Edits to a 63-residue minibinder against the bacterial ribonuclease VapC

Target sequence: MRFLLDTNVVSHIGKPGADRNLRRWLTSVDEEQIRISVITVRELWYGSEKARVDRHAAANLIEARVSAILNAYKDRVLGIDDRVAVAWAGMLARSNKHVDDTGLAATAAVHGLVVVTRNTDHLRGRGVALLDPFRSPAAQTAPAI

Starting binder: DDSDKDYNLIFNPSEYSEEDYKKMNSLFEKFANSPEIRAKIKKSGGSIFDFVIKEFEKEEKEQ

Folding the sequences together gives this model.
């Protein structure tokens, strides 16, 4: 089983004091099961670029954090090819909401991945398996579809 | 309005200090660039994120 992490999950899993359920889930999976989307790459670098444009006092530290996280997983980034683009278009035609999250769902559908996200409501009804790693294992007896 | 949301996700000083983020970044870089540590993670299971958190917590207890 392989997992596609959303941007929020990626940003949280490298923090000290991460949520107990998130840490338990991370211990239960192998490094090789984890994938991230180029959409998440864009979102994290957008945050870094925005900090620089805004002249944020910690802009260099933010850039360093984005770079460190993405370098750790650079070989596990999935792009948007024509298969993903077609799936994405089909999903958006049925409901044109949460455009970038829907791109994650399309990526997951094409590659047979479980989407790992705190915001399962954003992707409910997209026909992909969802996992909220912040919920206890007992509360997650079956993935949502 | 859209302009300020994304870097708070990456860096939030109300959650962790600037110094904590520097330590985390250093550990990520160290582990990402070490074939030995990546091989250890692959053999033992888990993820680089879990190893970084464990090492960060270990260093805090040694202070």
């Amino acid at each position: 089983m392989r997992f596609l992490l959303d941007t929020n999950v990626v940003s949280h899993i490298g923090k000290p004091g991460a949520d107990r359920n998130l840490r338990r889930w991370l211990t239960s999976v192998d490094e090789e099961q984890i994938r991230i989307s180029v959409i998440t790459v864009r979102e994290l670098w957008y945050g870094s670029e925005k900090a620089r444009v805004d002249r944020h006092a910690a802009a260099n530290l933010i850039e360093a954090r984005v770079s460190a996280i993405l370098n750790a997983y650079k070989d596990r980034v999935l792009g948007i090819d024509d298969r993903v683009a077609v799936a994405w278009a089909g999903m958006l035609a049925r409901s044109n909401k949460h455009v970038d999250d829907t791109g994650l769902a399309a990526t997951a559908a094409v590659h047979g991945l479980v989407v790992v996200t705190r915001n399962t409501d954003h992707l409910r009804g997209r026909g992909v398996a969802l996992l909220d790693p912040f919920r206890s294992p007992a509360a997650q007896t079956a993935p949502a579809i | 309005d859209d302009s300020d949301k994304d870097y708070n996700l990456i860096f939030n000083p109300s959650e962790y200090s600037e110094e904590d983020y520097k330590k985390m970044n250093s550990l990520f870089e160290k582990f990402a660039n070490s074939p030995e540590i990546r091989a250890k993670i692959k053999k033992s299971g888990g993820s680089i994120f879990d190893f970084v958190i464990k090492e960060f917590e270990k260093e805090e207890k040694e202070q």

The site was largely helical. The binder's first helix lay against the target's Leu44, Gly47 and Ile62, its second ran from Pro16 toward Ala72, and its third and fourth reached Glu31, Ile13 and Arg23. All structures and binding changes here were computed, not measured in the lab. Each mutant was compared with the parent sequence, the best design up to that point, and every edited residue was the binder's.

The first mutant had leucine in place of Ser3, which grazed the target's Tyr46, and lysine in place of Ile53, which rested on its Lys15. Predicted binding was essentially unchanged, and the parent sequence stayed. Leu3 found no steady partner, and Lys53 lay against the target's like-charged Arg23, suggesting that neither old residue had contributed much.

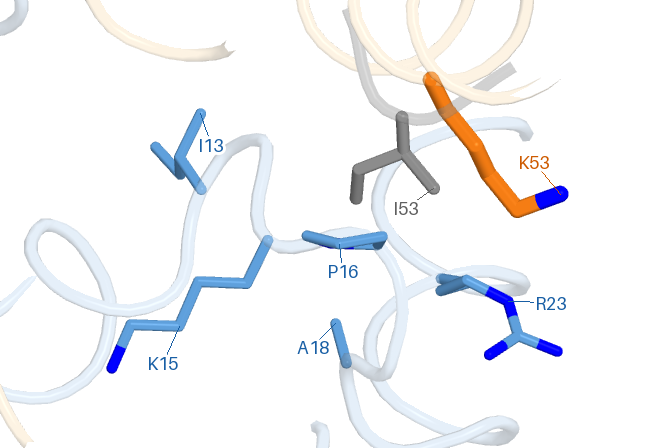
Lysine (orange) in place of Ile53 (gray), with the target's Lys15, Pro16 and Arg23 in blue. Only one of the repeated predictions is pictured each time, with dashes for its possible hydrogen bonds; only those that persist from model to model count as bonds in the text.

Next came glutamate in place of Leu9, tryptophan in place of Ile10 and leucine in place of Asp50. On the target, Leu9 had touched Ser11, Ile10 had sat among Leu44, Gly47, Ile62, Arg65 and Val66, and Asp50 had brushed Arg23 and Thr27. The set was predicted to be harmless but was not kept. Glu9 hydrogen-bonded to the target's Asn8, Leu50 met Thr27, and Trp10 still covered Leu44 and Ile62, perhaps preserving enough nonpolar contact.

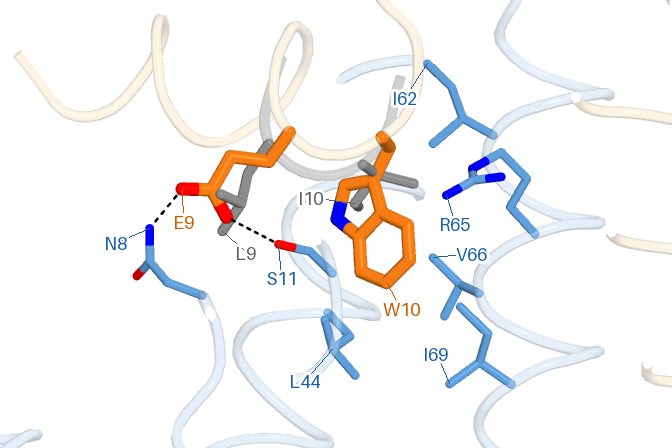
Tryptophan in place of Ile10 and glutamate in place of Leu9, near the target's Asn8, Ser11, Leu44 and Ile62.

Another mutant carried phenylalanine in place of Met24, threonine in place of Ser47 and tyrosine in place of Ile53. Met24 had lain on the target's Lys15 and Pro16, Ile53 on Lys15, and Ser47 loosely near Glu31. It was predicted to bind far better and became the parent sequence. Phe24 added the target's Gly14, and Thr47 settled against Glu31. Tyr53 reached the target's Ala18, Arg23 and Leu26 and hydrogen-bonded to the backbone of Ile13. The two rings probably gripped this loop region from either side, though no edit was tested alone.

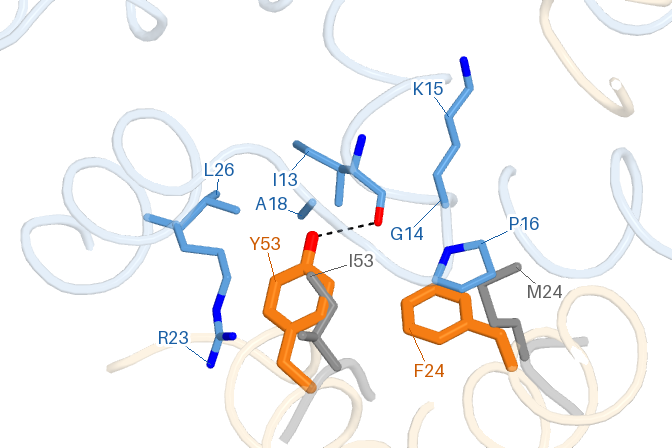
Tyrosine in place of Ile53 and phenylalanine in place of Met24, with the target's Ile13 through Pro16, Arg23 and Leu26.

Aspartate in place of Glu18, which touched the target's Leu61, was paired with leucine in place of Phe49, which contacted its Ile13, Leu26, Ala72 and Tyr73. The calculation strongly disfavored the pair and gave no reliable complex. Leucine may have been too small for that broad hydrophobic patch.

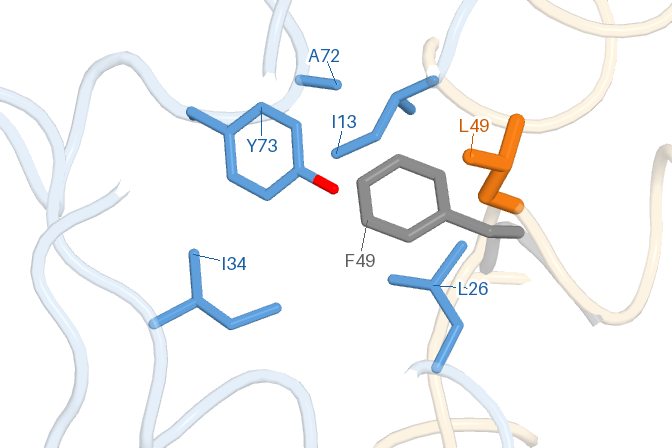
Leucine in place of Phe49, near the target's Ile13, Leu26, Ala72 and Tyr73.

Glycine went in place of Leu9, by now only lightly engaged, and lysine in place of Tyr53, the ring beside the target's Ile13 and Arg23. Predicted binding was greatly reduced. Lys53 again faced the positive Arg23, without the backbone hydrogen bond or Leu26 contact. Since lysine had been tolerated in place of isoleucine, losing tyrosine probably mattered more than gaining charge, although Gly9 could also have loosened its helix.

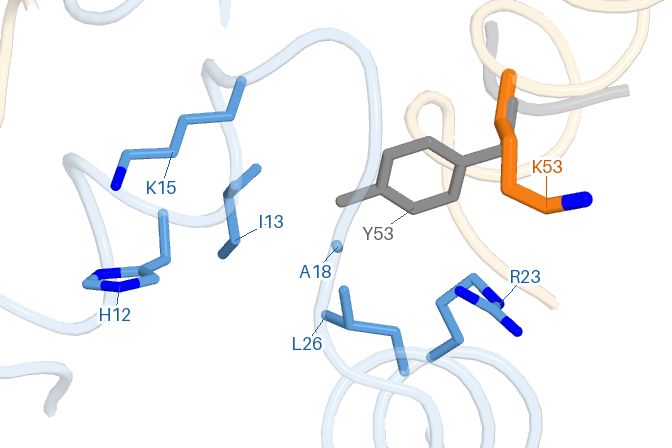
Lysine in place of Tyr53, near the target's Ile13, Arg23 and Leu26.

The following mutant had tryptophan in place of Phe24, threonine in place of Gly45 and histidine in place of Phe49. These had covered the target's Gly14 through Pro16, skimmed Asp30, and filled the Ile13 patch, respectively. It was predicted to bind much worse. Trp24 and His49 gained hydrogen bonds to the target's Gly14 backbone and Tyr73, and Thr45 met Ser28. However, His49 lost Leu26 and Ala72, so the new polar contacts may not have repaid the lost packing.

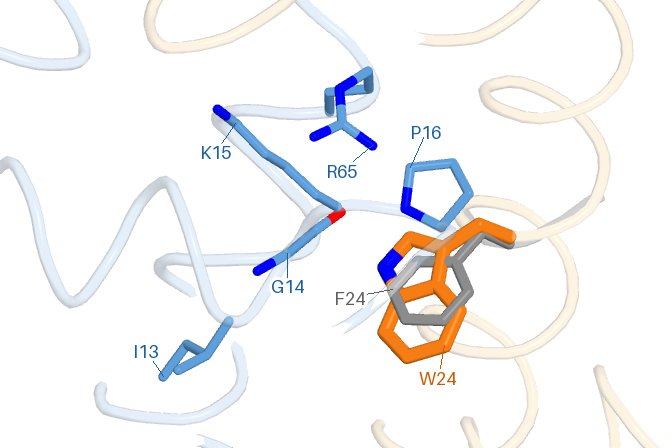
Tryptophan in place of Phe24, beside the target's Gly14, Lys15 and Pro16.

Three edits then fell on the second helix: glutamate in place of Asn25, valine in place of Glu29 and tyrosine in place of Asn33. Asn25 had touched the target's Arg65 and hydrogen-bonded to its Ala64 backbone, Glu29 had met Ala68, and Asn33 had hydrogen-bonded to Asn71. Together they were predicted to be very harmful. Glu25 touched only Ala64, Val29 hardly reached Ala68, and Tyr33 merely leaned on Asn71. Losing both hydrogen bonds was a plausible cause.

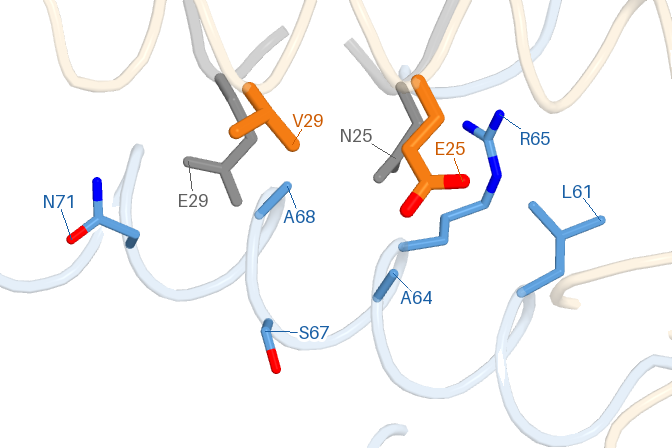
Glutamate in place of Asn25 and valine in place of Glu29, near the target's Ala64, Arg65, Ala68 and Asn71.

A further mutant placed isoleucine in place of both Phe24 and Glu29, proline in place of Ile48 and alanine in place of Glu57. On the target, the first two had touched the Pro16 loop and Ala68, Ile48 had grazed Glu31 and Ala72, and Glu57 had formed a salt bridge with Arg23. Predicted binding fell sharply, and no placement was trustworthy. The missing ring, the missing charge or a proline in the fourth helix could each have contributed.

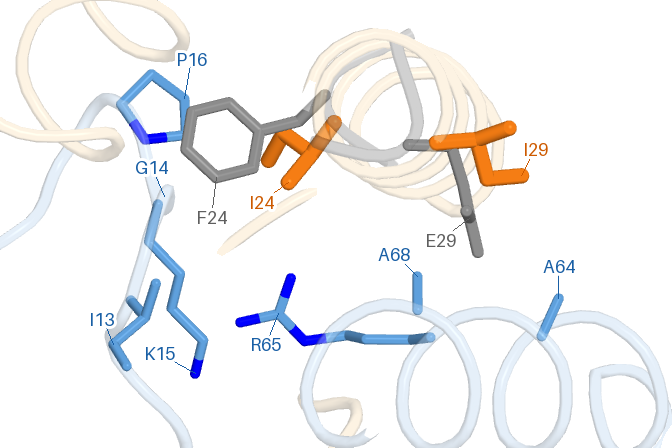
Isoleucine in place of Phe24 and Glu29, near the target's Gly14, Pro16 and Ala68.

Asparagine in place of Asp20, alanine in place of Asn25 and lysine in place of Ala32 followed. Asp20 and Ala32 had been marginal, near the target's Pro16 and Asn71, while Asn25 had engaged Ala64 and Arg65. This mutant was heavily disfavored by the calculation, with no dependable binding geometry. Alanine could not supply a side-chain hydrogen bond, which may have been part of the cost.

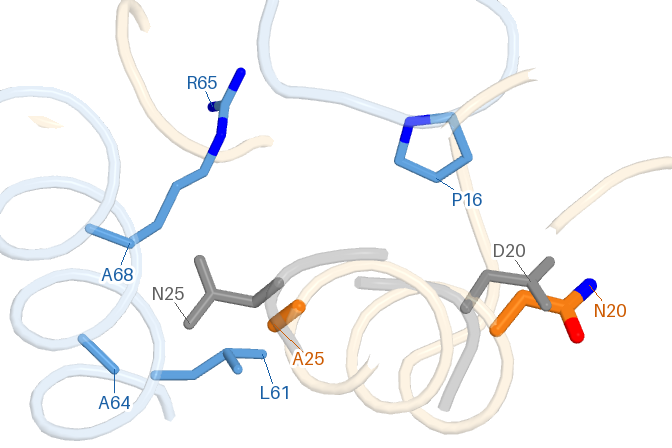
Alanine in place of Asn25 and asparagine in place of Asp20, near the target's Pro16, Ala64 and Arg65.

The next mutant combined phenylalanine in place of Tyr7, tryptophan in place of the lightly engaged Leu9, and lysine in place of Asn25, the neighbor of the target's Arg65. Tyr7 had nestled among the target's Lys50, Ala51, His56 and Ile62 and hydrogen-bonded to Asp54. Predicted binding was far weaker, and the complex was too uncertain to read. Phenylalanine lacks the hydroxyl for Asp54, and Lys25 might have repelled Arg65.

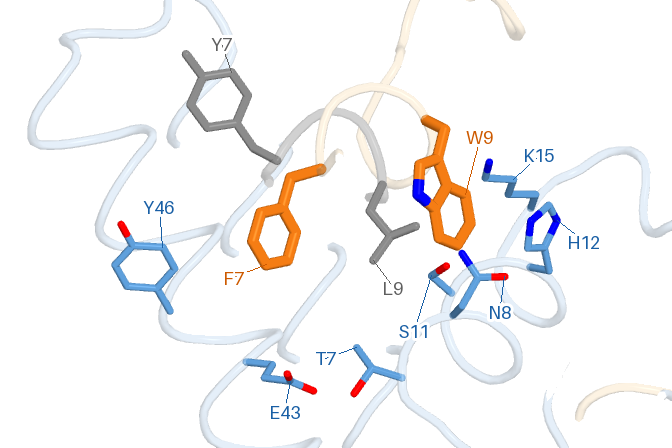
Phenylalanine in place of Tyr7 and tryptophan in place of Leu9, overlaid on the earlier pose near the target's Asn8, Ser11 and Tyr46.

Glutamine in place of Ile10, which sat by the target's Leu44, Ile62 and Val66, came with proline in place of Asp50, which just reached Thr27. The pair was predicted to be severely harmful and yielded no credible pose. A polar amide probably suited the pocket less than isoleucine or tryptophan had, and proline may have distorted the fourth helix.

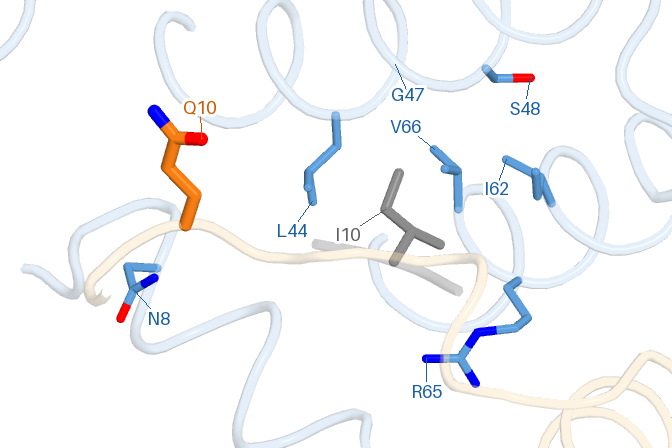
Glutamine in place of Ile10, overlaid on the earlier pose among the target's Leu44, Ile62 and Val66.

Alanine was then put in place of Glu18, which touched the target's Leu61, and isoleucine in place of Phe28, which spanned its Gly14, Ala68, Ile69 and Ala72. This mutant was predicted to bind better and became the parent sequence. Both new residues touched less: Ala18 skimmed Leu61, and Ile28 kept only Ala68. The binder's Glu29 gained a hydrogen bond to the target's Asn71, perhaps as the helix resettled, but the contacts did not fully explain the gain.

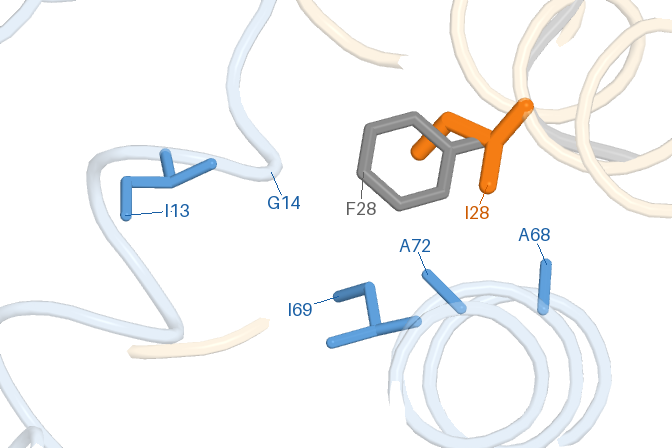
Isoleucine in place of Phe28, near the target's Gly14, Ala68, Ile69 and Ala72.

Tyrosine went in place of both the binder's Asn8, slightly in touch with the target's Lys15, and Ile48, which rested on its Ala72. Predicted binding was much reduced. Tyr8 only brushed the target's His56, while Tyr48 met Glu31 and Ala72. The binder's Asn33 lost its hydrogen bond to Asn71, so the added bulk may have shifted the fit.

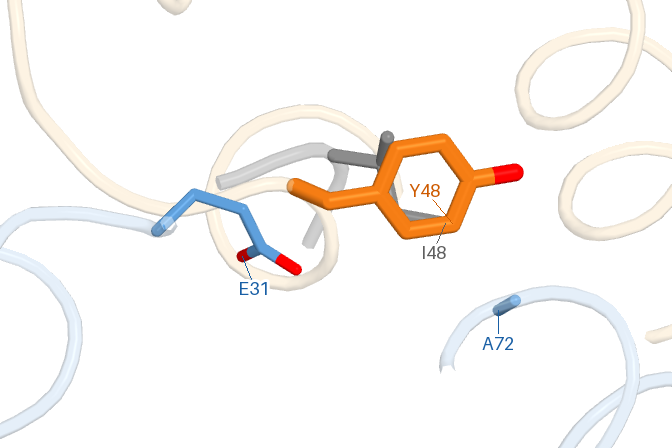
Tyrosine in place of Ile48, beside the target's Glu31 and Ala72.

Another mutant had leucine in place of Tyr7, tyrosine in place of Ala18, glutamate in place of Asp50 and isoleucine in place of Phe56. Tyr7 had bonded to the target's Asp54 and Phe56 had lain on Pro16, while the other two had grazed Leu61 and Thr27. It was predicted to bind worse. Tyr18 gained contact with Leu61 and Glu50 stayed peripheral, but Leu7 touched only the target's Gly47 and Ile56 scarcely reached Pro16. Losing the two original rings was the likeliest cost.

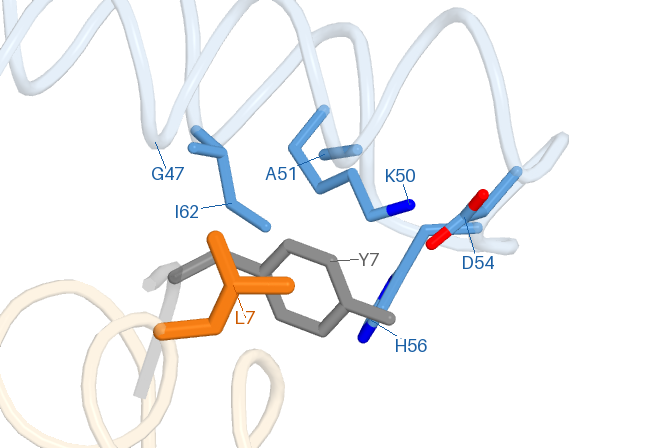
Leucine in place of Tyr7, near the target's Gly47, Asp54, His56 and Ile62.

Glutamate in place of Asp6, leucine in place of Ile28, aspartate in place of Thr47 and glycine in place of Glu57 were tried together. Their predecessors had contacted the target's Tyr46, Ala68, Glu31 and Arg23, respectively. The calculation strongly disfavored the set. Glu6 and Leu28 kept their partners, but Asp47 set a negative charge against Glu31 and Gly57 gave up the salt bridge, either of which could have hurt.

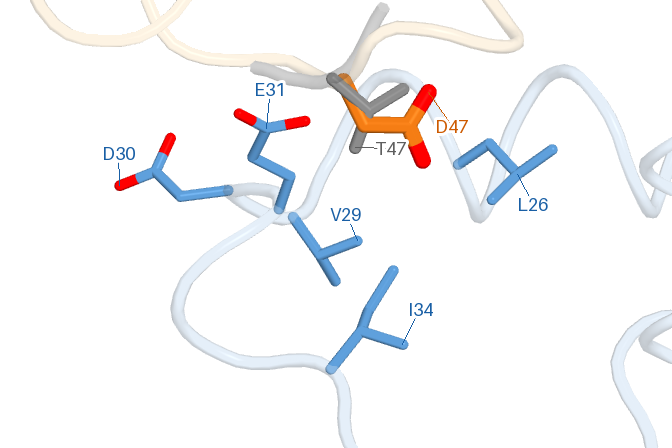
Aspartate in place of Thr47, near the target's Val29, Asp30 and Glu31.

Valine in place of Asn25, hydrogen-bonded to the target's Ala64, was paired with tryptophan in place of Glu57, the partner of its Arg23. The mutant was predicted to bind far worse. Val25 still touched Ala64 and Arg65 but made no hydrogen bond, and Trp57 only grazed the target's Pro16. Nonpolar side chains apparently could not substitute for these polar links.

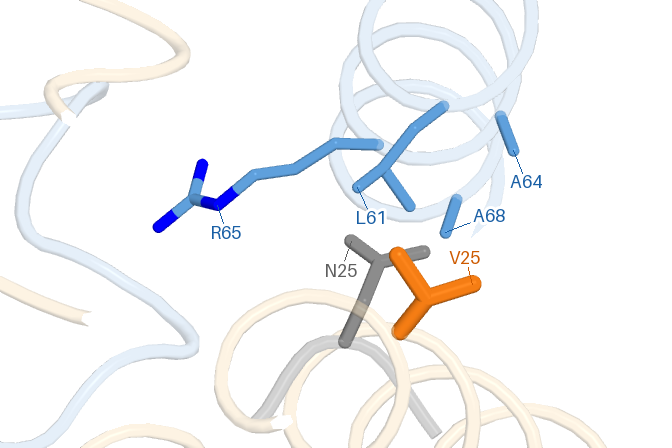
Valine in place of Asn25, beside the target's Ala64 and Arg65.

The next mutant carried glutamate in place of Asp6, aspartate in place of Asn25, glutamine in place of Glu29 and tyrosine in place of Phe56. On the target, these positions had touched Tyr46, Ala64 and Arg65, Ala68 and Asn71, and Pro16, respectively. The edits were predicted to be helpful and were kept. Asp25 traded the Ala64 hydrogen bond for a salt bridge with Arg65, which the longer glutamate had not formed. Gln29 held Asn71, Tyr56 stayed on Pro16, and Glu6 kept Tyr46 while nearing the target's like-charged Glu43. The salt bridge was a likely, though unisolated, source of the gain.

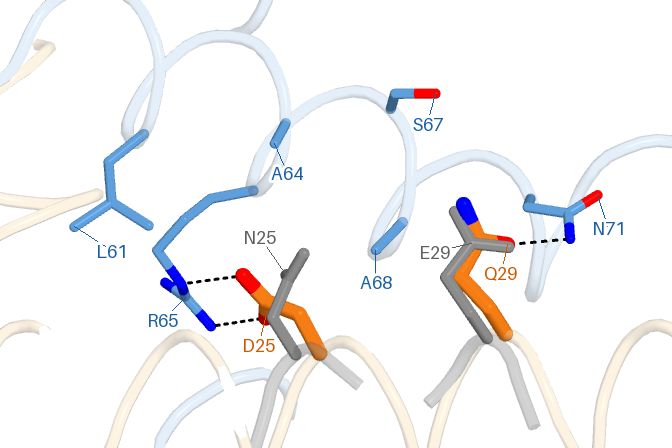
Aspartate in place of Asn25 and glutamine in place of Glu29, near the target's Arg65, Ala68 and Asn71.

That mutant was the best overall, with a confidently modelled interface and far better predicted binding than the start: DDSDKEYNLIFNPSEYSAEDYKKFDSLIQKFANSPEIRAKIKKSGGTIFDFVYKEYEKEEKEQ

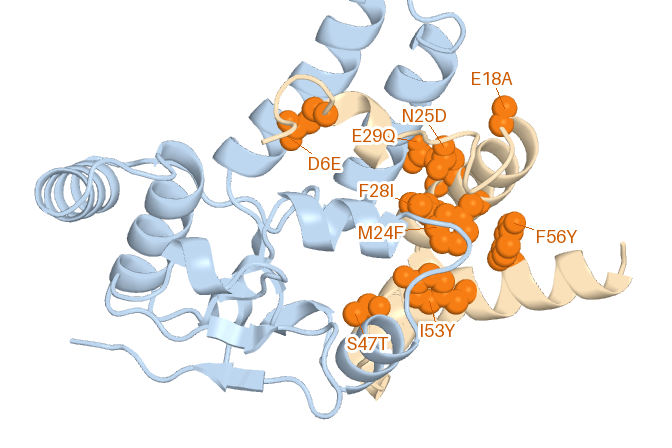
The final complex, with the target pale blue, the binder pale orange and side chains that differ from the start as orange spheres.

Although edits were always tested in groups, the predictions favored a consistent pattern. Aromatic binder residues covered the target's Ile13 to Pro16 region: Phe24, Phe49, a ring at 56, and Tyr53, which also offered a hydrogen bond. The first helix did best with Tyr7 toward the target's Asp54 and a hydrophobic residue at 10 toward Leu44 and Ile62. Acidic Asp25 and Glu57 matched the target's Arg65 and Arg23, while Gln29 and Asn33 paired with its Asn71, and the binder's position 28 did not need a ring. The predictions disfavored mutants that removed the rings at 7, 24, 49, 53 or 56, dropped the acid at 57, put a long or nonpolar residue at 25, set an acid at 47 against the target's Glu31, or introduced proline into the fourth helix.